Interviewer: How does a small protein grip a helical surface where greasy side chains lie among hydroxyls and charges? That is the problem on this target, a TetR-like C-terminal domain-containing protein from Streptomyces.

The target sequence, possibly a single domain: MELEDTGDLRHDLVDYLVVLADLLSTTTGRAMQRVIQSARENPEVALPVNRIFEQRLASLQQVVDHAVARGELPPVDGYFLAEMLTGPVHLYVSRGLHPFTRAEAERITDVVLAGPRHTAG

The starting minibinder: SPSEERKARVRRLLARLRRLIEEEKRRIEEEGLSEEEEEEIAELEIIYAATIQIFNDVNSENYNEIVEIVLRNAIERLESR

This is the structural model for those sequences.
């Protein structure tokens, strides 16, 4: 999963979340979630599961780190911010109560970005 | 190679799990297993379908490692009954 860094942080993050939700909503994406969940109590799966999440988040971390470098965000842990952005998407898709739309991606992104910007000020 | 050896093991585990599930389904038809046993078999069918889909479609060493562990656990659940 590759993400373009256009220099518009909010736009880039929203696009990422929409693509992630689409990926997770496919038949194969749902199968992946089921397999991971069925093994969550087995300690042998922790390492390969972590490698999958790290690979998935890598381009998002870069977009965040670039925004920090250009002064758009204060110094933040890019991996942690990426987890805070993507965690709600996983929950939303797994519950299946409502379609995940661009509007939901915007709401998540706005909430998550408000945190670092508020604490820096 | 270790990756090809894992794929070969996964193929064998998939075949074995499919066979064990079919055997348990025949026992359900013949002996009238409890609701708990029927629910467990239904869960294992879902796991089988998900693991074979991932194995065929994703072709990722990280996922193949997880798939192998999950299949071994499923087989152990059936063989310990």
């Amino acid at each position: 999963m590759e993400l373009e860094d256009t220099g518009d942080l909010r736009h880039d993050l929203v696009d990422y979340l929409v693509v992630l939700a689409d990926l997770l909503s496919t038949t194969t994406g749902r199968a992946m979630q089921r397999v991971i969940q069925s093994a969550r109590e087995n300690p042998e799966v922790a390492l390969p599961v972590n490698r999958i999440f790290e690979q998935r988040l890598a381009s998002l971390q870069q977009v965040v780190d670039h925004a920090v470098a250009r002064g758009e965000l204060p110094p933040v842990d890019g991996y942690f911010l990426a987890e805070m952005l993507t965690g709600p998407v996983h929950l939303y898709v797994s519950r299946g109560l409502h379609p995940f739309t661009r509007a939901e991606a915007e709401r998540i992104t706005d909430v998550v970005l408000a945190g670092p910007r508020h604490t820096a000020g | 190679s270790p990756s090809e050896e894992r794929k070969a093991r996964v193929r064998r585990l998939l075949a074995r799990l499919r066979r064990l599930i079919e055997e348990e389904k025949r026992r359900i038809e013949e002996e009238g297993l409890s609701e708990e046993e029927e629910e467990e078999i239904a869960e294992l069918e879902i796991i089988y379908a998900a693991t074979i889909q991932i194995f065929n479609d994703v072709n990722s060493e990280n996922y193949n490692e997880i798939v192998e562990i999950v299949l071994r656990n499923a087989i152990e659940r059936l063989e310990s009954r």

Designer: It has to cover the nonpolar surface without stranding polar groups away from water. Every structure here is computed, and each effect on binding comes from a calculation rather than an experiment.

On binder helix 2, Ala50 and Ile54 cover a patch formed by target Ala31, Met32 and Val35, while binder Gln53 and Asp57 hydrogen-bond to target Thr28. Binder helix 3 runs along the target from Glu44 to Ile52. Each design is made from, and compared with, the best so far, called the reference.

Interviewer: What does V70P do, in helix 3?

Designer: The modelled interaction gets much weaker. Binder Val70 only grazes target Val35, Ser38 and Ala39, yet with proline the binder has no reliable placement. Proline lacks a backbone amide hydrogen, so it may disturb the helix.

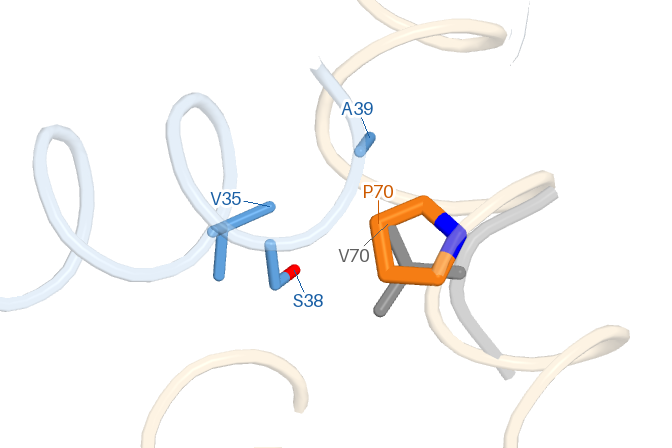
V70P is overlaid on the earlier pose near target Val35, Ser38 and Ala39, with the old side chain gray, the new one orange and target residues blue. These views use one predicted model apiece and draw its polar contacts as dashes; only those that persist from model to model count as bonds in the text.

Interviewer: And lysine there, V70K?

Designer: Predicted binding is sharply reduced, and the pose is uncertain. Lysine suits helices, so the likelier trouble is a long, charged side chain where the compact valine skirts the target.

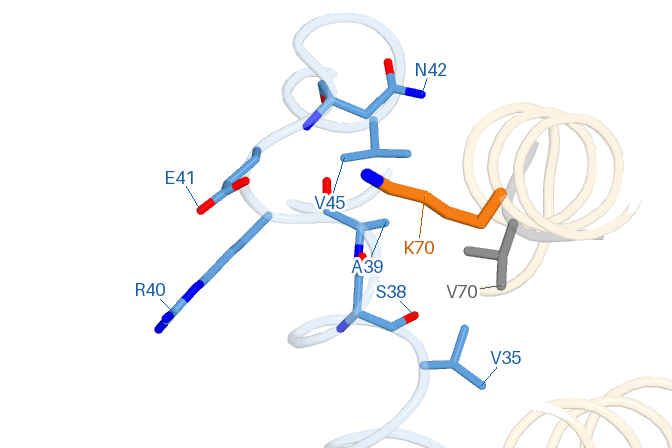
V70K is overlaid on the earlier pose near target Val35, Ser38, Ala39 and Arg40.

Interviewer: What about I47V and A50V in helix 2, with Y63Q and I66L in helix 3?

Designer: That set is computed to be highly unfavorable. In the reference, binder Ile47 meets target Ser38, Ala50 meets target Ala31, Tyr63 spans target Met32 and Ile52, and Ile66 covers target Pro48 and Val49. Losing the aromatic ring could matter, but no dependable pose emerges and no mutation is isolated.

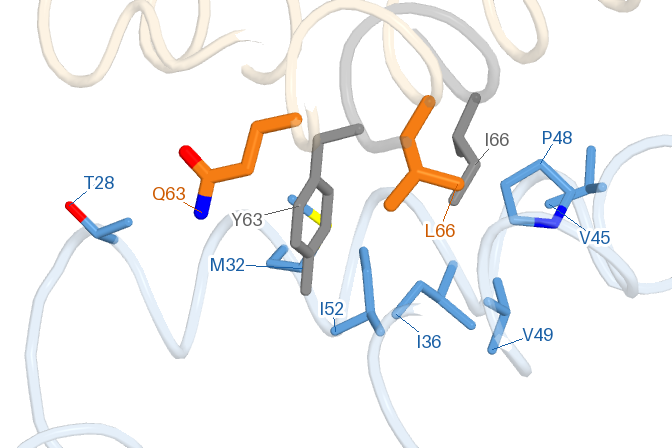
I66L and Y63Q appear with target Met32, Pro48, Val49 and Ile52.

Interviewer: How does I69G fare?

Designer: The design is far less likely to bind, by the model. Binder Ile69 rests against target Glu44 and Val45. Glycine removes that side chain and tends to loosen helices, and either effect could explain why no clear pose remains.

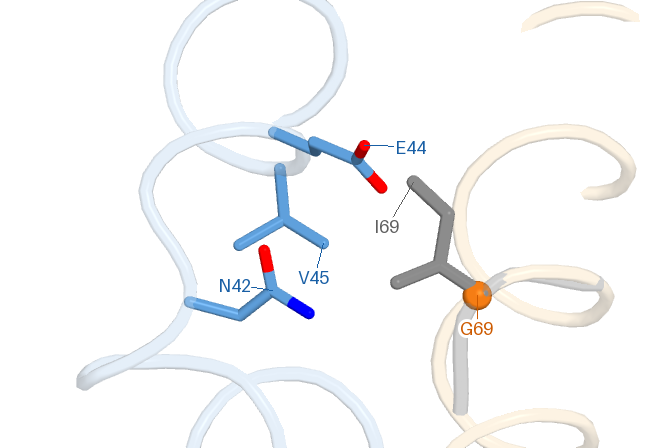
I69G is superimposed on the earlier pose beside target Asn42, Glu44 and Val45.

Interviewer: What follows from I54L, D57R, Y63E and E65R together?

Designer: The modelled interaction gets weaker, with no trustworthy pose. Binder Asp57, which bonds to target Thr28, and Glu65, which forms a salt bridge with target Arg51, both reverse charge. The other mutations reshape the cover over target Met32 and put a charge beside it. Any of these could contribute.

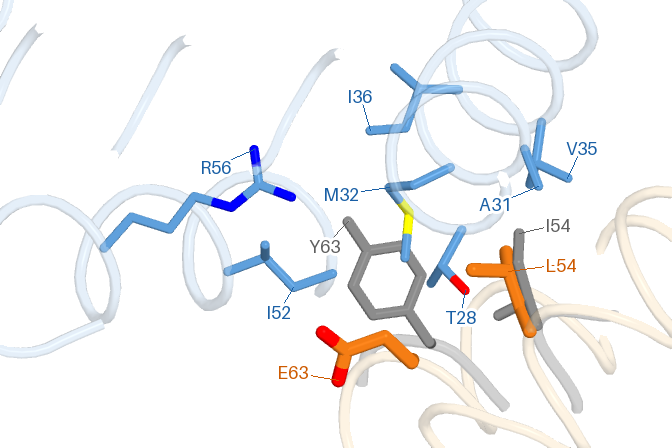
I54L and Y63E appear with target Ala31, Met32, Val35 and Ile52.

Interviewer: And I21V in helix 1, with N62D in helix 3?

Designer: Predicted binding is improved, and this becomes the reference. Binder Asn62 hydrogen-bonds to target Arg51; aspartate, similar in shape but negative, makes a salt bridge instead and still touches target Ile52. Binder position 21 has no steady target contact either way, so the charge pair is a plausible explanation, though it is not tested alone.

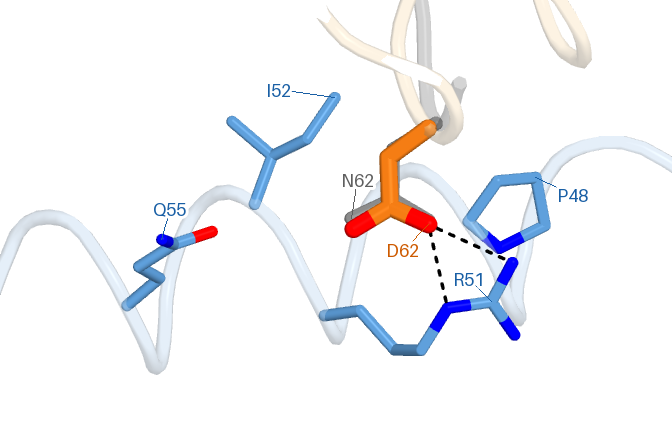
N62D is shown with target Pro48, Arg51 and Ile52.

Interviewer: What about I46Y in helix 2, with D62W?

Designer: The pair is predicted to destabilize the complex greatly. Binder Ile46 lies against target Arg34, and Asp62 pairs with target Arg51. Tryptophan cannot keep that salt bridge, and either ring may crowd its site, but the new pose is too uncertain to tell.

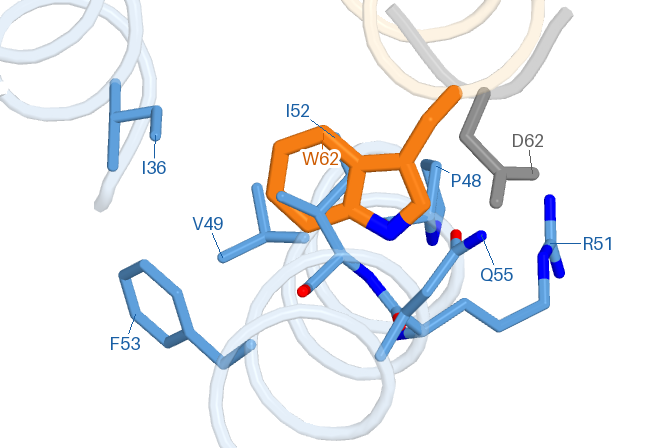
D62W is overlaid on the earlier pose near target Pro48, Arg51 and Ile52.

Interviewer: What does A50S do by itself?

Designer: It is computed to be favorable and joins the reference. Serine keeps alanine's contact with target Ala31 and adds a hydrogen bond to target Arg34, probably the source of the gain. Elsewhere, binder Asp57 settles against target Thr28, while binder Ile46 eases away from Arg34.

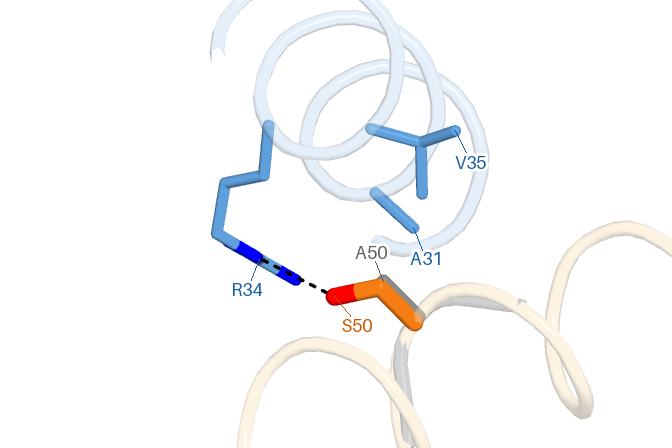
A50S is shown with target Ala31, Arg34 and Val35.

Interviewer: And S50W with I66W?

Designer: Predicted binding falls steeply, and no convincing pose is found. Binder Ser50 already sits against target Ala31, as Ile66 does against target Pro48 and Val49, so one or both sites may lack room for tryptophan.

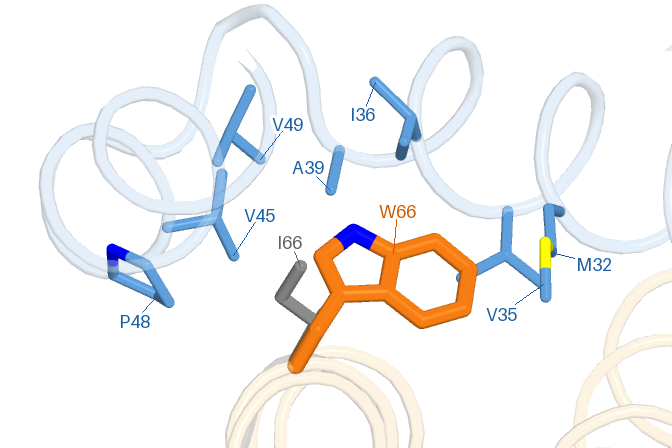
I66W is superimposed on the earlier pose near target Val45, Pro48 and Val49.

Interviewer: How do I46Q and Q53T compare with the reference?

Designer: Predicted binding is essentially unchanged, so neither is kept. Binder Gln46 reaches target Arg34, but the shorter Thr53 loses the hydrogen bond to target Thr28 and the contact with target Thr27. Binder Ile47 also slips from target Ser38. Gains and losses may cancel.

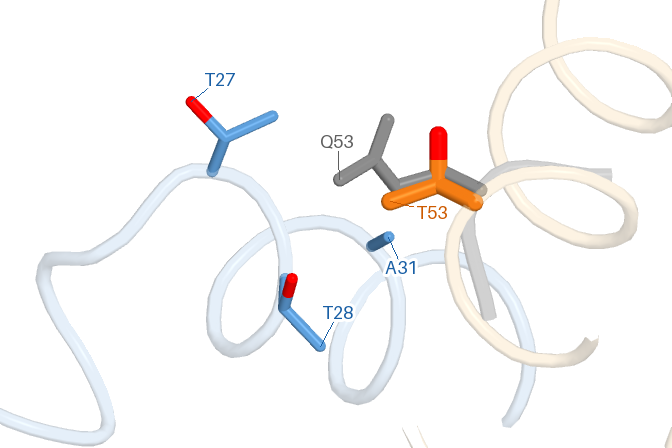
Q53T appears with target Thr27, Thr28 and Ala31.

Interviewer: What about Q53I with I66Q?

Designer: By the model, binding becomes far less likely, and the placement is unresolved. Isoleucine cannot reproduce binder Gln53's hydrogen bond to target Thr28, while Gln66 brings an amide to nonpolar target Pro48 and Val49. The previous design tolerates losing that bond, which casts suspicion on Gln66 without proving it responsible.

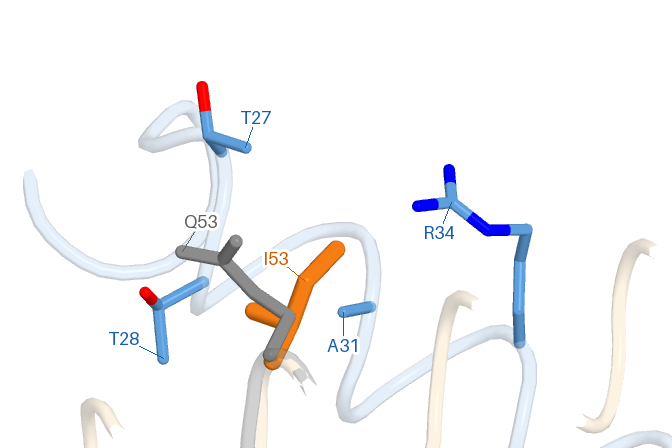
Q53I is overlaid on the earlier pose beside target Thr27, Thr28 and Ala31.

Interviewer: And the combination S50P, T51V, Q53R and V70Y?

Designer: It is computed to be unfavorable. Binder Pro50 and Arg53 give up the hydrogen bonds to target Arg34 and Thr28, while Val51, like threonine, only brushes target Val35. Binder Tyr70 and Asn73 gain hydrogen bonds to target Ser38 and Glu44, respectively. Those apparently fail to offset the losses, or the possible strain of proline within helix 2.

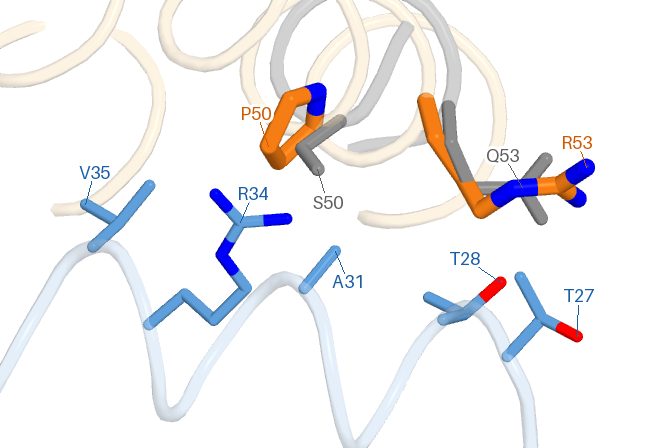
Q53R and S50P appear with target Thr27, Thr28, Ala31 and Arg34.

Interviewer: What happens with I54V, N59D, Y63W and E65I?

Designer: The modelled interaction gets stronger, and all four enter the reference. Binder Trp63 keeps tyrosine's contacts with target Met32 and Ile52 and extends to target Val35 and Ile36, while the smaller binder Val54 withdraws from Val35. Binder Ile65 stays on target Pro48 but forfeits the salt bridge to target Arg51, and Asp59, in a binder loop, makes no lasting contact. The broader ring may cover the nonpolar patch better, though the credit belongs to the set.

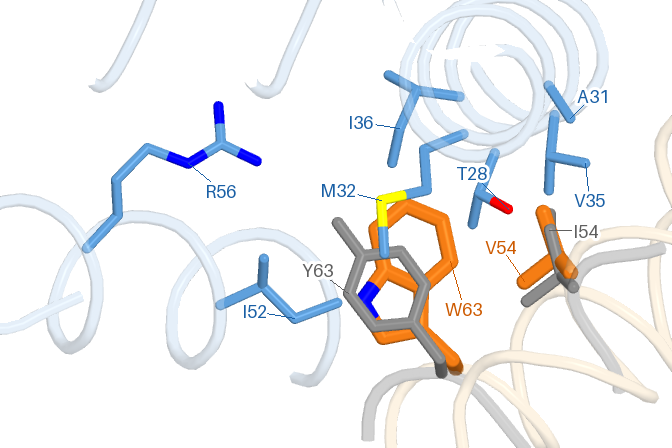
Y63W and I54V are shown with target Met32, Val35, Ile36 and Ile52.

Interviewer: What about D62I, W63A, I69M and V70P, all in helix 3?

Designer: Together they are predicted to destabilize the complex severely. Binder Ile62 has no salt bridge to target Arg51, Ala63 hardly reaches target Met32, Met69 loses target Glu44 and Val45, and Pro70 loses target Ser38. Much of this helix's contact surface disappears at once.

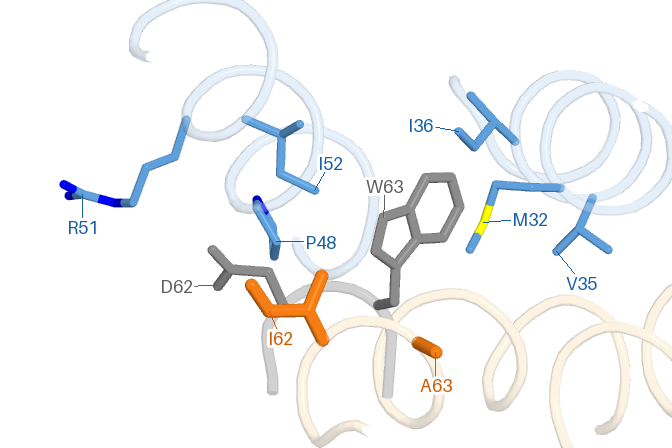
D62I and W63A appear with target Met32, Ile36, Arg51 and Ile52.

Interviewer: And V54Q alone?

Designer: Predicted binding is greatly reduced. Glutamine still touches target Met32 but loses target Ala31. Binder Gln53 also loses its hydrogen bond to target Thr28, and binder Val58 its contact with Met32. A longer, polar side chain in this greasy spot seems to unsettle its neighbors.

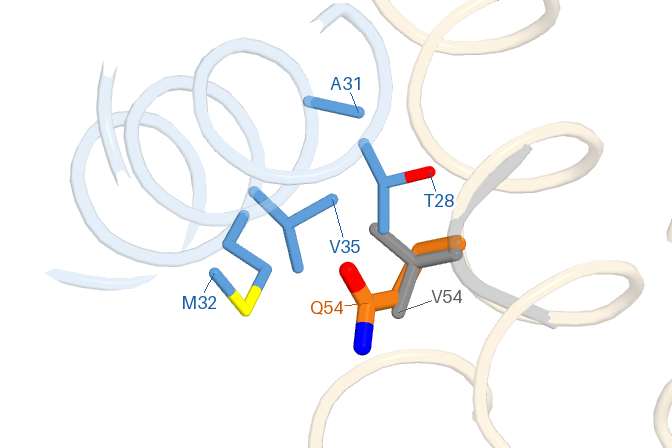
V54Q is shown with target Thr28, Ala31 and Met32.

Interviewer: What comes of I46L with S50A?

Designer: The modelled interaction holds about level, and the reference stays. Binder Leu46 and Ala50 both touch target Arg34. Ser50's hydrogen bond to that arginine is already absent in this reference, which may be why the hydroxyl seems dispensable.

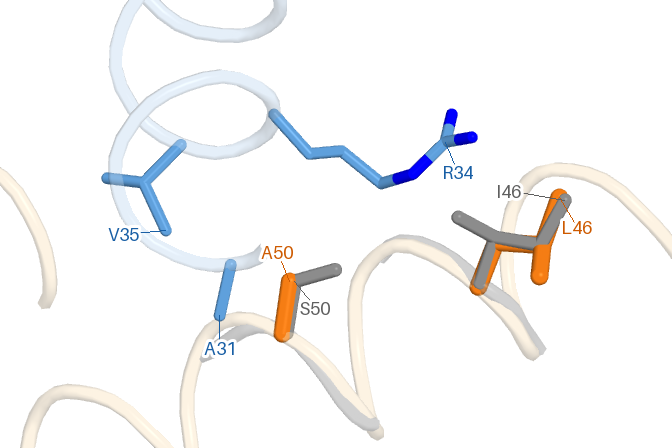
S50A and I46L appear with target Ala31, Arg34 and Val35.

Interviewer: And V54I with I66V?

Designer: The pair is computed to be roughly neutral and is not carried forward. Binder Ile54 regains target Val35 as binder Trp63 loses it, and Val66 keeps target Pro48 but not Val49. These modest hydrophobic swaps seem mostly to redistribute contact.

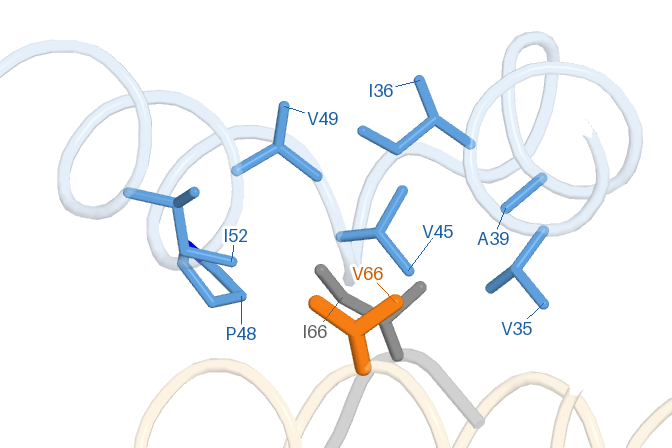
I66V is shown with target Val35, Pro48 and Val49.

Interviewer: How does a design with I46L, I47M, D57L and I65L do?

Designer: It is less likely to bind, by the model. Binder Leu46 and Met47 add contact around target Arg34, and Leu65 stays on target Pro48. Binder Leu57, however, loses aspartate's hydrogen bond to target Thr28 and scarcely reaches it. That loss may outweigh the added contact.

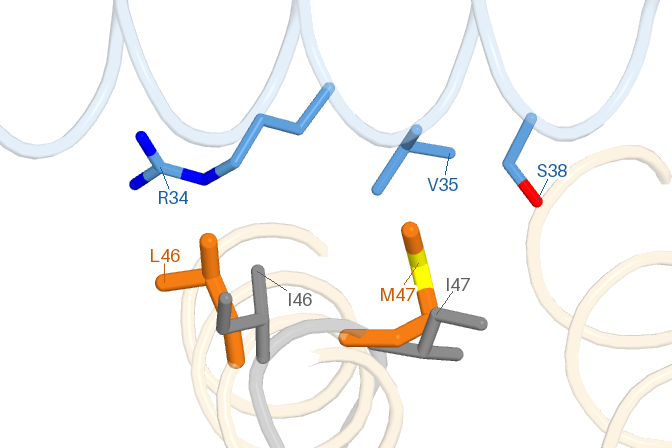
I47M and I46L appear with target Arg34, Val35 and Ser38.

Interviewer: What does D62G do?

Designer: Predicted binding is reduced. Glycine loses the salt bridge to target Arg51 and the contact with target Pro48, and only skims target Ile52. Binder Ile69 and Val70 also part from target Asn42 and Ser38. This supports a role for aspartate, although glycine's flexibility may add to the cost.

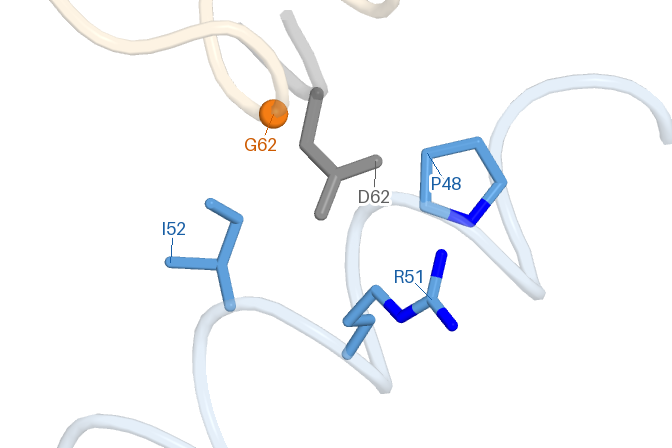
D62G is shown with target Pro48, Arg51 and Ile52.

Interviewer: Which design comes out best overall?

Designer: The one carrying I21V, A50S, I54V, N59D, N62D, Y63W and E65I. Its predicted binding is much improved over the start, and its interface is modelled with confidence.

Its sequence: SPSEERKARVRRLLARLRRLVEEEKRRIEEEGLSEEEEEEIAELEIIYASTIQVFNDVDSEDWNIIVEIVLRNAIERLESR

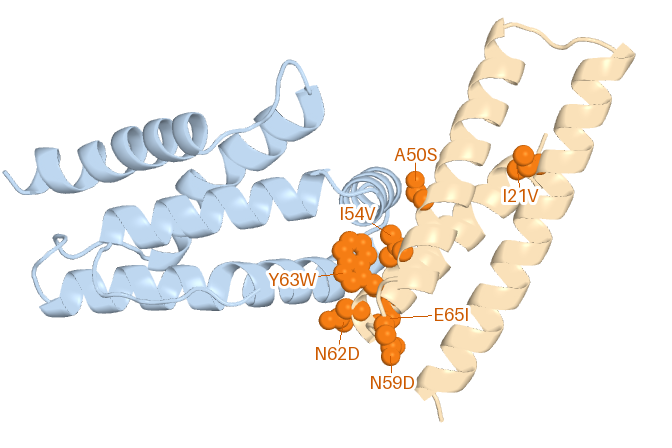
The final complex shows the target in pale blue and the binder in pale orange, with side chains that differ from the start as orange spheres.

Interviewer: So what does this target want from a binder?

Designer: The predictions favor a nonpolar center with polar partners at its edges. In the center, that means binder Trp63 across target Met32, Val35, Ile36 and Ile52, with valine or isoleucine at binder position 54. Branched hydrophobic side chains at binder positions 66, 69 and 70 suit the surfaces around target Pro48, Val45 and Ala39, respectively.

At the edges, they favor binder Asp62 opposite target Arg51, binder Asp57 bonding to target Thr28, and a small serine or alanine at binder position 50. Binder positions 46, 53 and 65 appear more forgiving.

They disfavor glutamine at binder position 54, glycine at 62 or 69, and proline or lysine at 70. Tryptophan at 50, 62 or 66, glutamine at 66 and removal of the ring at 63 also look risky, though that evidence comes only from combined mutations.